# A nanobody against a helical face of a DUF1330 protein

This site, on a bacterial DUF1330 domain-containing protein, posed a problem of mixed chemistry. Its helices presented alanine, valine, leucine and methionine among lysines and glutamates, so a binder had to cover nonpolar surface without stranding charged groups away from water.

Target sequence: MSKGYLIAHLKVHDKEGMEKFKQMSGPTIGEHGGKVLVREPSPDVREGENLGTVILIEFESIDAARKFYESEKYQAAKAVRELAAKAHLVLVEGN

Starting nanobody (VHH) sequence: QVQLQESGGGLVQPGSSLRLSCAASGFTSEYYFLHWVRQAPGKGPEWVSSILWKEDYTNYATSVKGRFSISRDNPSKTLYLQMNSLRPEDSAVYYCARIRPGGRPNSIDGIEYRGQGTQVTVSS

Predicted complex (target, then binder):
Amino acid sequence: MSKGYLIAHLKVHDKEGMEKFKQMSGPTIGEHGGKVLVREPSPDVREGENLGTVILIEFESIDAARKFYESEKYQAAKAVRELAAKAHLVLVEGN
Amino acid sequence: QVQLQESGGGLVQPGSSLRLSCAASGFTSEYYFLHWVRQAPGKGPEWVSSILWKEDYTNYATSVKGRFSISRDNPSKTLYLQMNSLRPEDSAVYYCARIRPGGRPNSIDGIEYRGQGTQVTVSS
């Protein structure tokens, strides 16, 4: 079964709010079987703009990633994050 | 059926304190944001404060920060707003409200449910 992935770029403008988001979202990732493969605040940018912190999370399937994203706990965390950072976030199915 | 009922408003002098309550019932989830929102005559609604029911998160409008305190009692499903150092500009009808999932915790956008409100009047 193909894995599911969450790929995000975060430009943080409120460090304290971002810490609160991490406290809220971290346990929820584990509850949905997510595995954080990358969390890189200072990516090695070779082409294009610096889009901020890079996040890569692996789930057992794309459906698991969707369930995590749509969960009430994650959505509450997301509401806090949206006050603290600009995000580009996609869910994709792996090969 | 979701129900929100505010109480505790009244007429007070400037500098006084007042504690508002909001009884909440009918919710099928324990993981939601509740807001205090106020509306003065002839003005649009203004967000005052937010609390997340199952997590340690609160937020306040700059106009009330340091004077107002939001809290909750989870067993009784009651939301509180402690208002200290009240000013005439705090006069309004105060509502407790729930926003839809994913709504912003510092905004009036996405209010799903609110009560009938409780009047707070601060004057000499």

Every complex described here was modelled, and every binding outcome was a prediction from those models, not a measurement. Residues are numbered sequentially along each chain, with no antibody numbering scheme.

## The side chains of CDR1 and CDR2

Round 1 made two mutations in the starting binder, Tyr31→Asn and Glu55→Ser. Tyr31 had rested against target Glu72 and Lys73, while Glu55 had no stable partner. The predicted outcome was a loss of binding. The variant could not be placed reliably, but asparagine may have been too small and polar to cover the carbon stems of those charged residues.

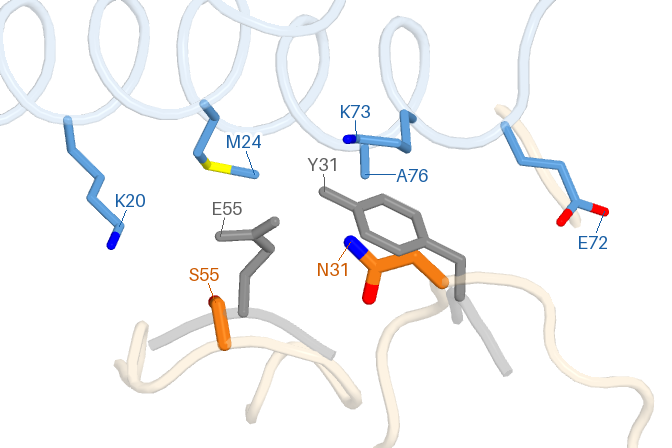
Tyr31→Asn and Glu55→Ser overlaid on the earlier pose near target Lys20, Met24, Glu72 and Lys73, with old side chains gray, new ones orange and target residues blue. Only one of the repeated predictions is pictured each time, with dashes for its possible hydrogen bonds; some don't hold up in repeat predictions, and the text doesn't count them.

Round 2 tried Tyr31→Arg and Asp56→Phe, replacing the same ring and a residue that shared a backbone hydrogen bond with target Lys20. Once both were introduced, the nanobody became a weaker predicted binder than the start. Its contacts were uncertain. Arginine could in principle have paired with target Glu72, but the adjacent Lys73 may have repelled it.

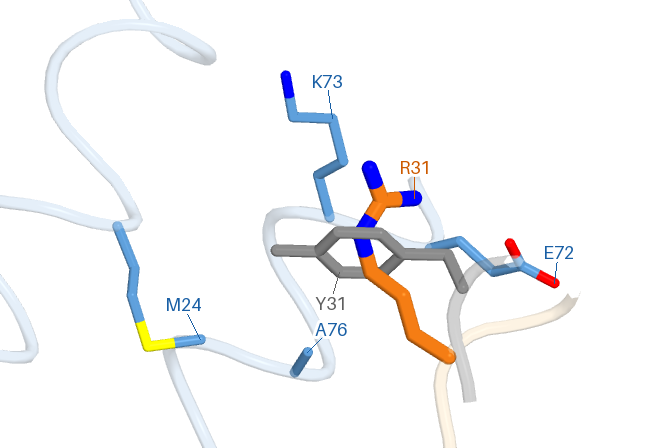
Tyr31→Arg beside target Met24, Glu72, Lys73 and Ala76.

Round 3 combined Phe33→Met and Tyr57→Arg. Phe33 had covered target Ala76 and Ala79, and Tyr57 had lain against target Lys20 and Val80. The model suggested that the pair might render the binder less potent than the starting design. No dependable pose emerged. Losing two aromatic rings and bringing a positive charge near target Lys20 were both plausible costs.

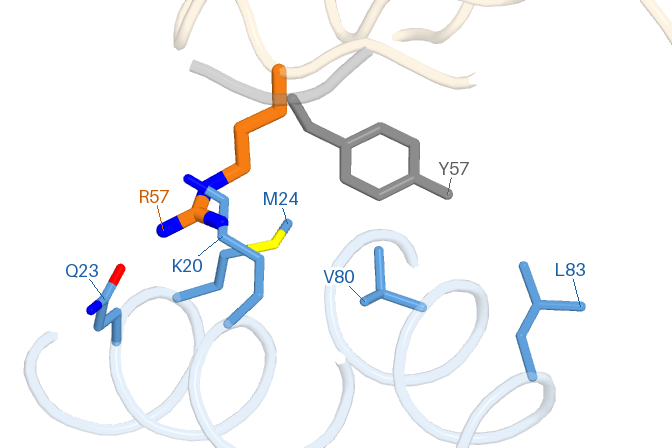
Tyr57→Arg overlaid on the earlier pose near target Lys20, Met24, Val80 and Leu83.

## Position 57 and the CDR3 loop

Round 4 brought Tyr57→Phe, Pro101→Leu and Gly103→Ala. Tyr57 had met target Lys20 and Val80, Pro101 had made no lasting contact, and Gly103 had grazed target Ala79. Set against the starting design, the variant was superior in computed binding and became the current lead.

Phe57 kept the tyrosine's partners and added target Leu83. Leu101 reached target Glu72, Gln75 and Ala76, while Ala103 remained marginal. Binder Arg104 gained a hydrogen bond to the backbone of target Glu82, and Phe33 lost target Ala76. Broader nonpolar coverage probably helped, though no single mutation could be credited.

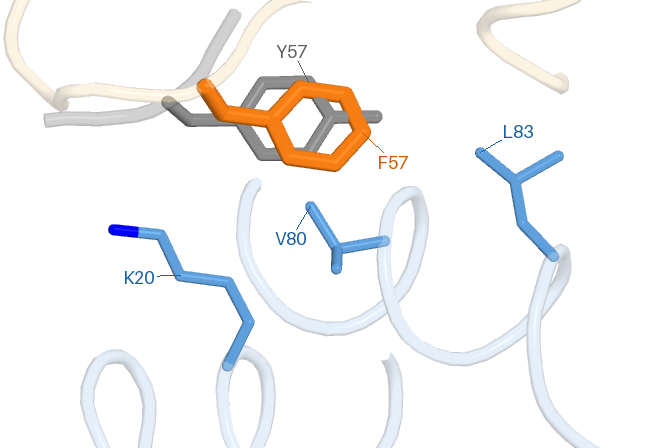
Tyr57→Phe with target Lys20, Val80 and Leu83.

Round 5 made Phe57→Leu, Leu101→Asn and Arg104→Lys. Phe57 had covered target Lys20, Val80 and Leu83, Leu101 had met target Glu72, Gln75 and Ala76, and Arg104 had bonded to the target backbone. What the three produced was much weaker predicted binding. The model settled on no clear arrangement. Leucine lacks the ring's flat face, asparagine is polar and lysine offers fewer hydrogen-bonding geometries, so any of them could have contributed.

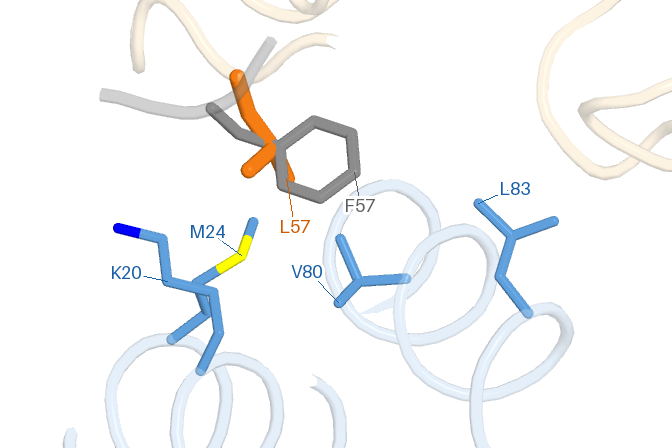
Phe57→Leu with target Lys20, Met24, Val80 and Leu83.

Round 6 introduced Ser29→His, Ala103→Ile and Pro105→Trp. Ser29 had hydrogen-bonded to target Glu72, Ala103 had brushed target Ala79, and Pro105 had sat on target Ala79 and Leu83. We called the set a loser for predicted binding. Its placement was unresolved, but three larger side chains may have crowded the loops away from the helix.

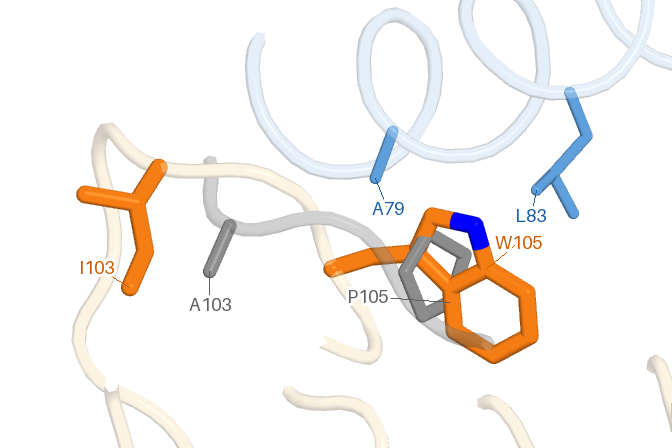
Pro105→Trp and Ala103→Ile overlaid on the earlier pose beside target Ala79 and Leu83.

## The CDR2 turn and the CDR3 tip

Round 7 paired Glu55→Arg with Ala103→Ser. In the current lead, Glu55 had come to rest on target Met24, and Ala103 lay just within reach of target Ala79. The computed outcome was a large loss of binding. No trustworthy contacts were available to explain it, although reversing a charge near target Lys20 was one possible cause.

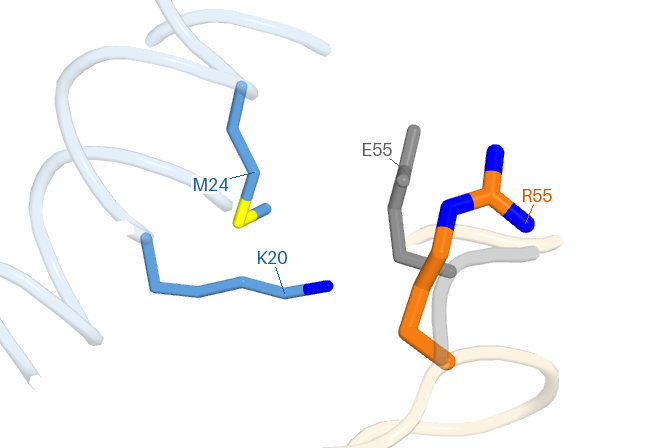
Glu55→Arg near target Lys20 and Met24.

Round 8 made Leu101→Pro, Arg104→Ala and Asn106→Gly. Leu101 had touched target Glu72, Gln75 and Ala76, Arg104 had bonded to target Glu82, and Asn106 had leaned on target Leu83. With these in place, the nanobody became a far weaker binder in the model. It had no well-defined pose. Reverting to proline and stripping the side chain at 106 probably removed packing and altered the loop's shape.

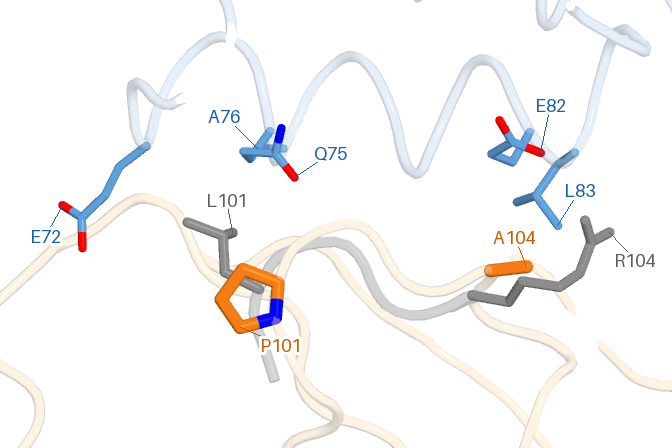
Leu101→Pro and Arg104→Ala with target Glu72, Gln75, Ala76, Glu82 and Leu83.

Round 9 tested Ser29→Tyr and Arg104→Tyr, whose original residues had hydrogen-bonded to target Glu72 and the backbone of target Glu82, respectively. The pair was predicted to render the binder less potent than the current lead. The new contacts could not be assigned. A bulky ring may have fitted poorly where serine's short hydroxyl had reached the glutamate.

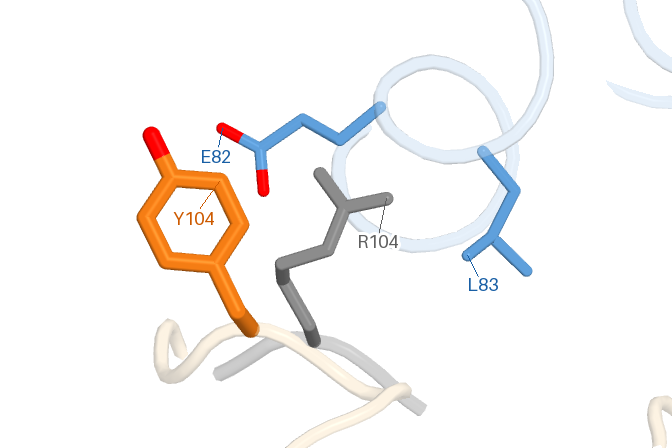
Arg104→Tyr beside target Glu82 and Leu83.

Round 10 made Lys54→Gly and Glu55→Gly. Lys54 had no consistent partner, and Glu55 had lain on target Met24. Compared with the current lead, the variant showed superior predicted binding, and both mutations were carried forward.

Neither glycine held a contact with the target. Binder Phe33 regained target Ala76 and Arg104 settled against target Glu82, while binder Leu52 lost target Met24 and Ala76. The benefit was probably indirect: glycine allows backbone angles that other residues resist, which may have let the interface reseat.

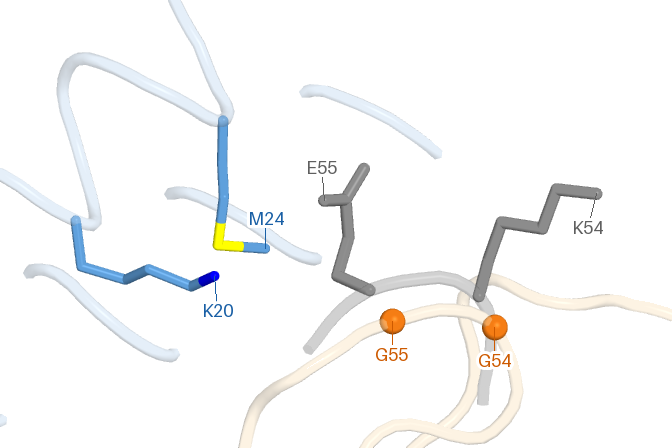
Glu55→Gly and Lys54→Gly near target Lys20 and Met24.

## Around target Ala79, Glu82 and Leu83

Round 11 combined Ala103→Val, Arg104→Asn and Pro105→Val. Ala103 had skimmed target Ala79, Arg104 had both bonded to and rested on target Glu82, and Pro105 had covered target Ala79 and Leu83. What this produced in the model was much weaker binding. No reliable complex was obtained. Two branched valines and the loss of proline's rigid ring may have distorted the loop tip.

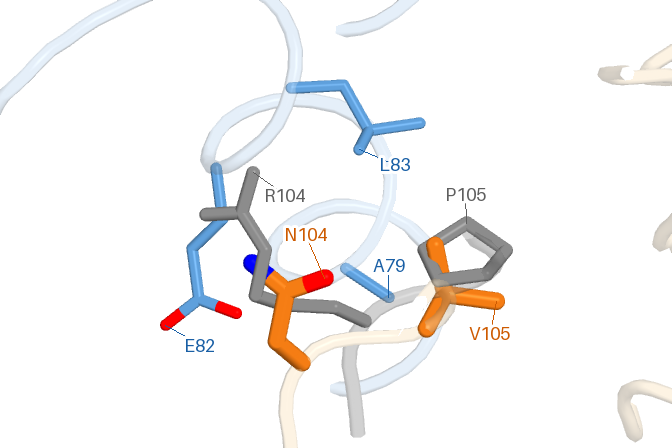
Pro105→Val and Arg104→Asn with target Ala79, Glu82 and Leu83.

Round 12 made Phe33→Arg, Arg104→Thr and Asn106→Leu. Phe33 had lain over target Ala76 and Ala79, with Arg104 at target Glu82 and Asn106 at target Leu83. On the prediction, we called this a heavy loser. The geometry stayed uncertain, but a charged arginine facing two alanines would probably have shed water without gaining a partner.

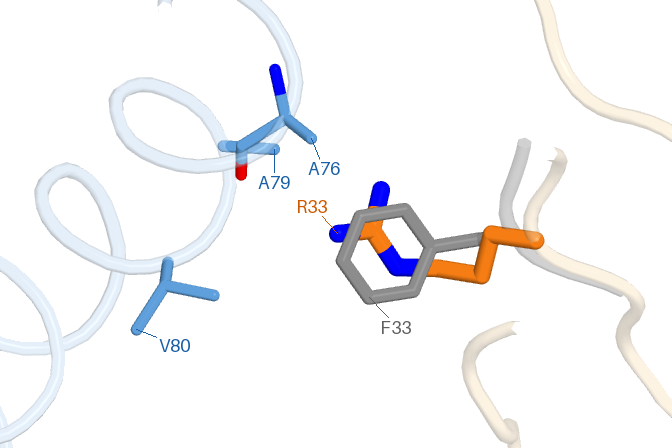
Phe33→Arg overlaid on the earlier pose by target Ala76, Ala79 and Val80.

Round 13 tried Leu34→Met and Arg104→Ala. Leu34 had no regular contact with the target, whereas Arg104 had engaged target Glu82. The outcome was no real change in predicted binding, and the current lead was kept.

Ala104 still touched target Glu82, without the hydrogen bond, and Met34 stayed out of the interface. Binder Asp56 exchanged its backbone hydrogen bond with target Lys20 for a salt bridge, and Phe33 lost target Ala76. The arginine therefore seemed dispensable, which pointed to the other two mutations as the likelier trouble in round 8.

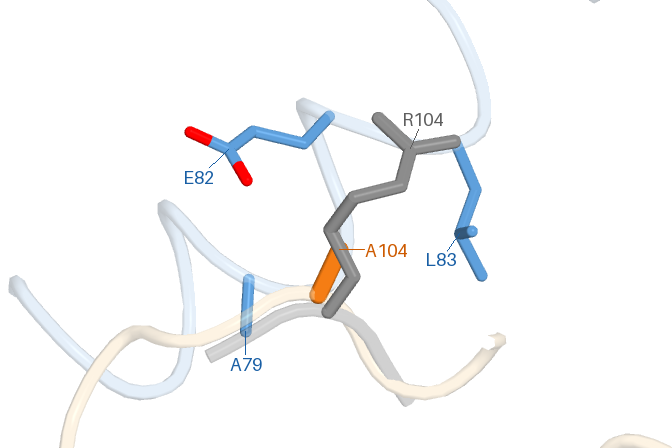
Arg104→Ala with target Ala79, Glu82 and Leu83.

## The polar rim and the flanks of CDR3

Round 14 brought Ser29→Gly, Tyr31→Phe and Asp56→Asn. Ser29 had hydrogen-bonded to target Glu72, Tyr31 had covered target Glu72, Lys73 and Ala76, and Asp56 had its backbone bond with target Lys20. Once these were introduced, the nanobody became a much weaker predicted binder.

Gly29 only grazed target Glu72, Phe31 no longer reached target Ala76, and Asn56 had no stable partner. Binder Glu30 gained a backbone hydrogen bond with target Glu72, but Gly102 lost one with target Lys78, and Arg104 stopped packing against target Glu82. Small polar changes at the rim may thus have loosened the fit as far away as CDR3.

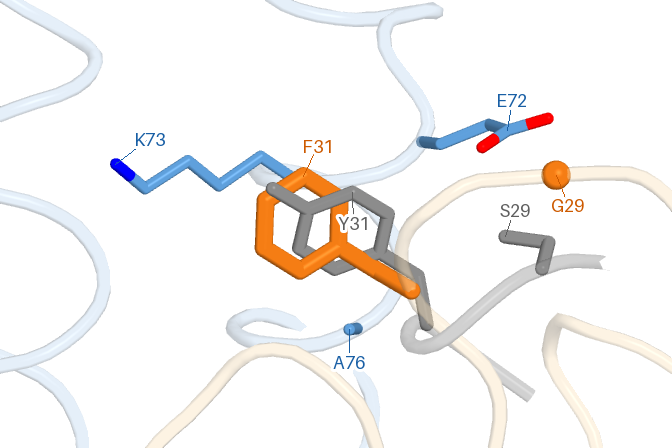
Tyr31→Phe and Ser29→Gly with target Glu72, Lys73 and Ala76.

Round 15 paired Ile99→Pro with Arg104→Ala. Ile99 had made no persistent contact, and Arg104 had held target Glu82. The pair was expected to render the binder more potent than the current lead, and both mutations were kept.

Pro99 also stayed off the target, and Ala104 lightly brushed target Ala79, Glu82 and Leu83. Binder Phe57 picked up packing against target Lys20, a contact also seen in round 4. Phe33 lost target Ala76, and Asp56 lost its backbone bond. These contacts did not explain the gain. Since Arg104→Ala had been neutral alongside Leu34→Met, proline was the likelier contributor, perhaps by stiffening the base of CDR3.

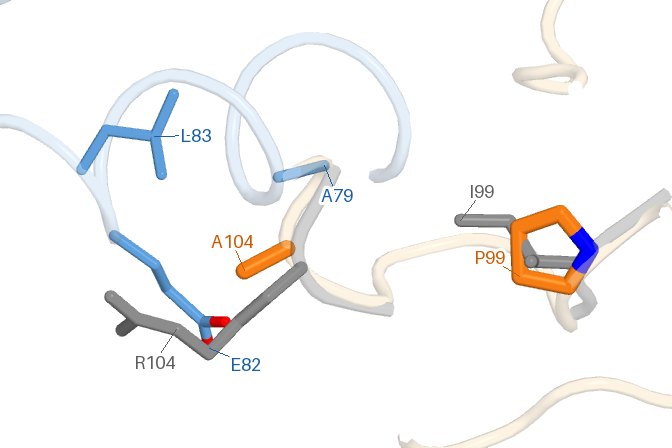
Arg104→Ala and Ile99→Pro with target Ala79, Glu82 and Leu83.

Round 16 made Ala104→Tyr and Ile108→Glu. Ala104 had faintly touched target Ala79, Glu82 and Leu83, and Ile108 had no steady partner on the target. Set against the current lead, the variant was far inferior in modelled binding.

Tyr104 lay against target Ala79 and Glu82 and hydrogen-bonded to the latter, Asp56 recovered its backbone bond, and Glu108 remained outside the interface. However, binder Tyr31 lost target Ala76, Phe57 lost target Leu83, and Gly102 lost its bond with target Lys78. The ring may have tilted the binder, or the new charge may have unsettled CDR3.

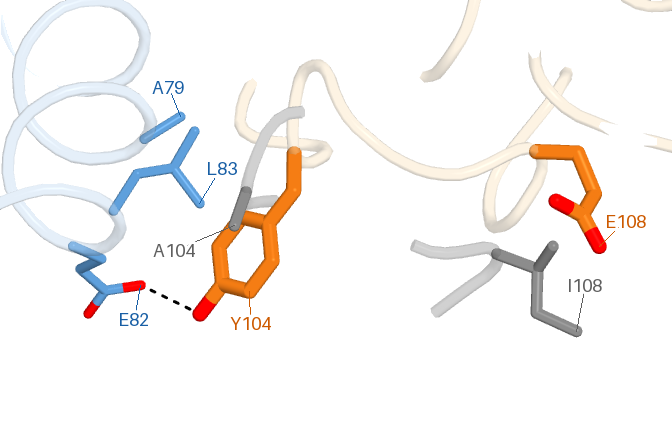
Ala104→Tyr and Ile108→Glu with target Ala79, Glu82 and Leu83.

## The whole interface

The best design came from round 15 and carried Lys54→Gly, Glu55→Gly, Tyr57→Phe, Ile99→Pro, Pro101→Leu, Gly103→Ala and Arg104→Ala. It was predicted to bind far better than the start, with moderate confidence in the modelled interface.

Final sequence: QVQLQESGGGLVQPGSSLRLSCAASGFTSEYYFLHWVRQAPGKGPEWVSSILWGGDFTNYATSVKGRFSISRDNPSKTLYLQMNSLRPEDSAVYYCARPRLGAAPNSIDGIEYRGQGTQVTVSS

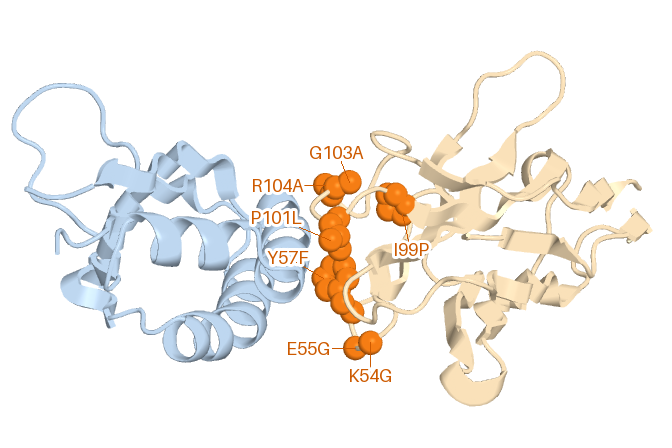
The final complex, with the target pale blue, the binder pale orange and side chains that differ from the start as orange spheres.

The predictions favored aromatic and aliphatic cover for the helices. Binder Tyr31 lay over target Glu72, Lys73 and Ala76, Phe33 over target Ala79, Phe57 across target Lys20, Val80 and Leu83, and Leu101 against target Glu72. Compact Pro105 fitted against target Ala79 and Leu83, with Asn106 also on the latter. Two hydrogen bonds completed the interface, from binder Ser29 to target Glu72 and from the Gly102 backbone to target Lys78.

The favored design also had glycines at binder positions 54 and 55, proline at 99 and alanines at 103 and 104, which probably served loop shape more than contact. The predictions ran against variants with arginine at 31, 33, 55 or 57, bulkier residues at 103 and 105, tyrosine at 104, or replacements for Ser29 and Leu101. Because the mutations always came in groups, these cautions were firmer for the combinations than for any one residue.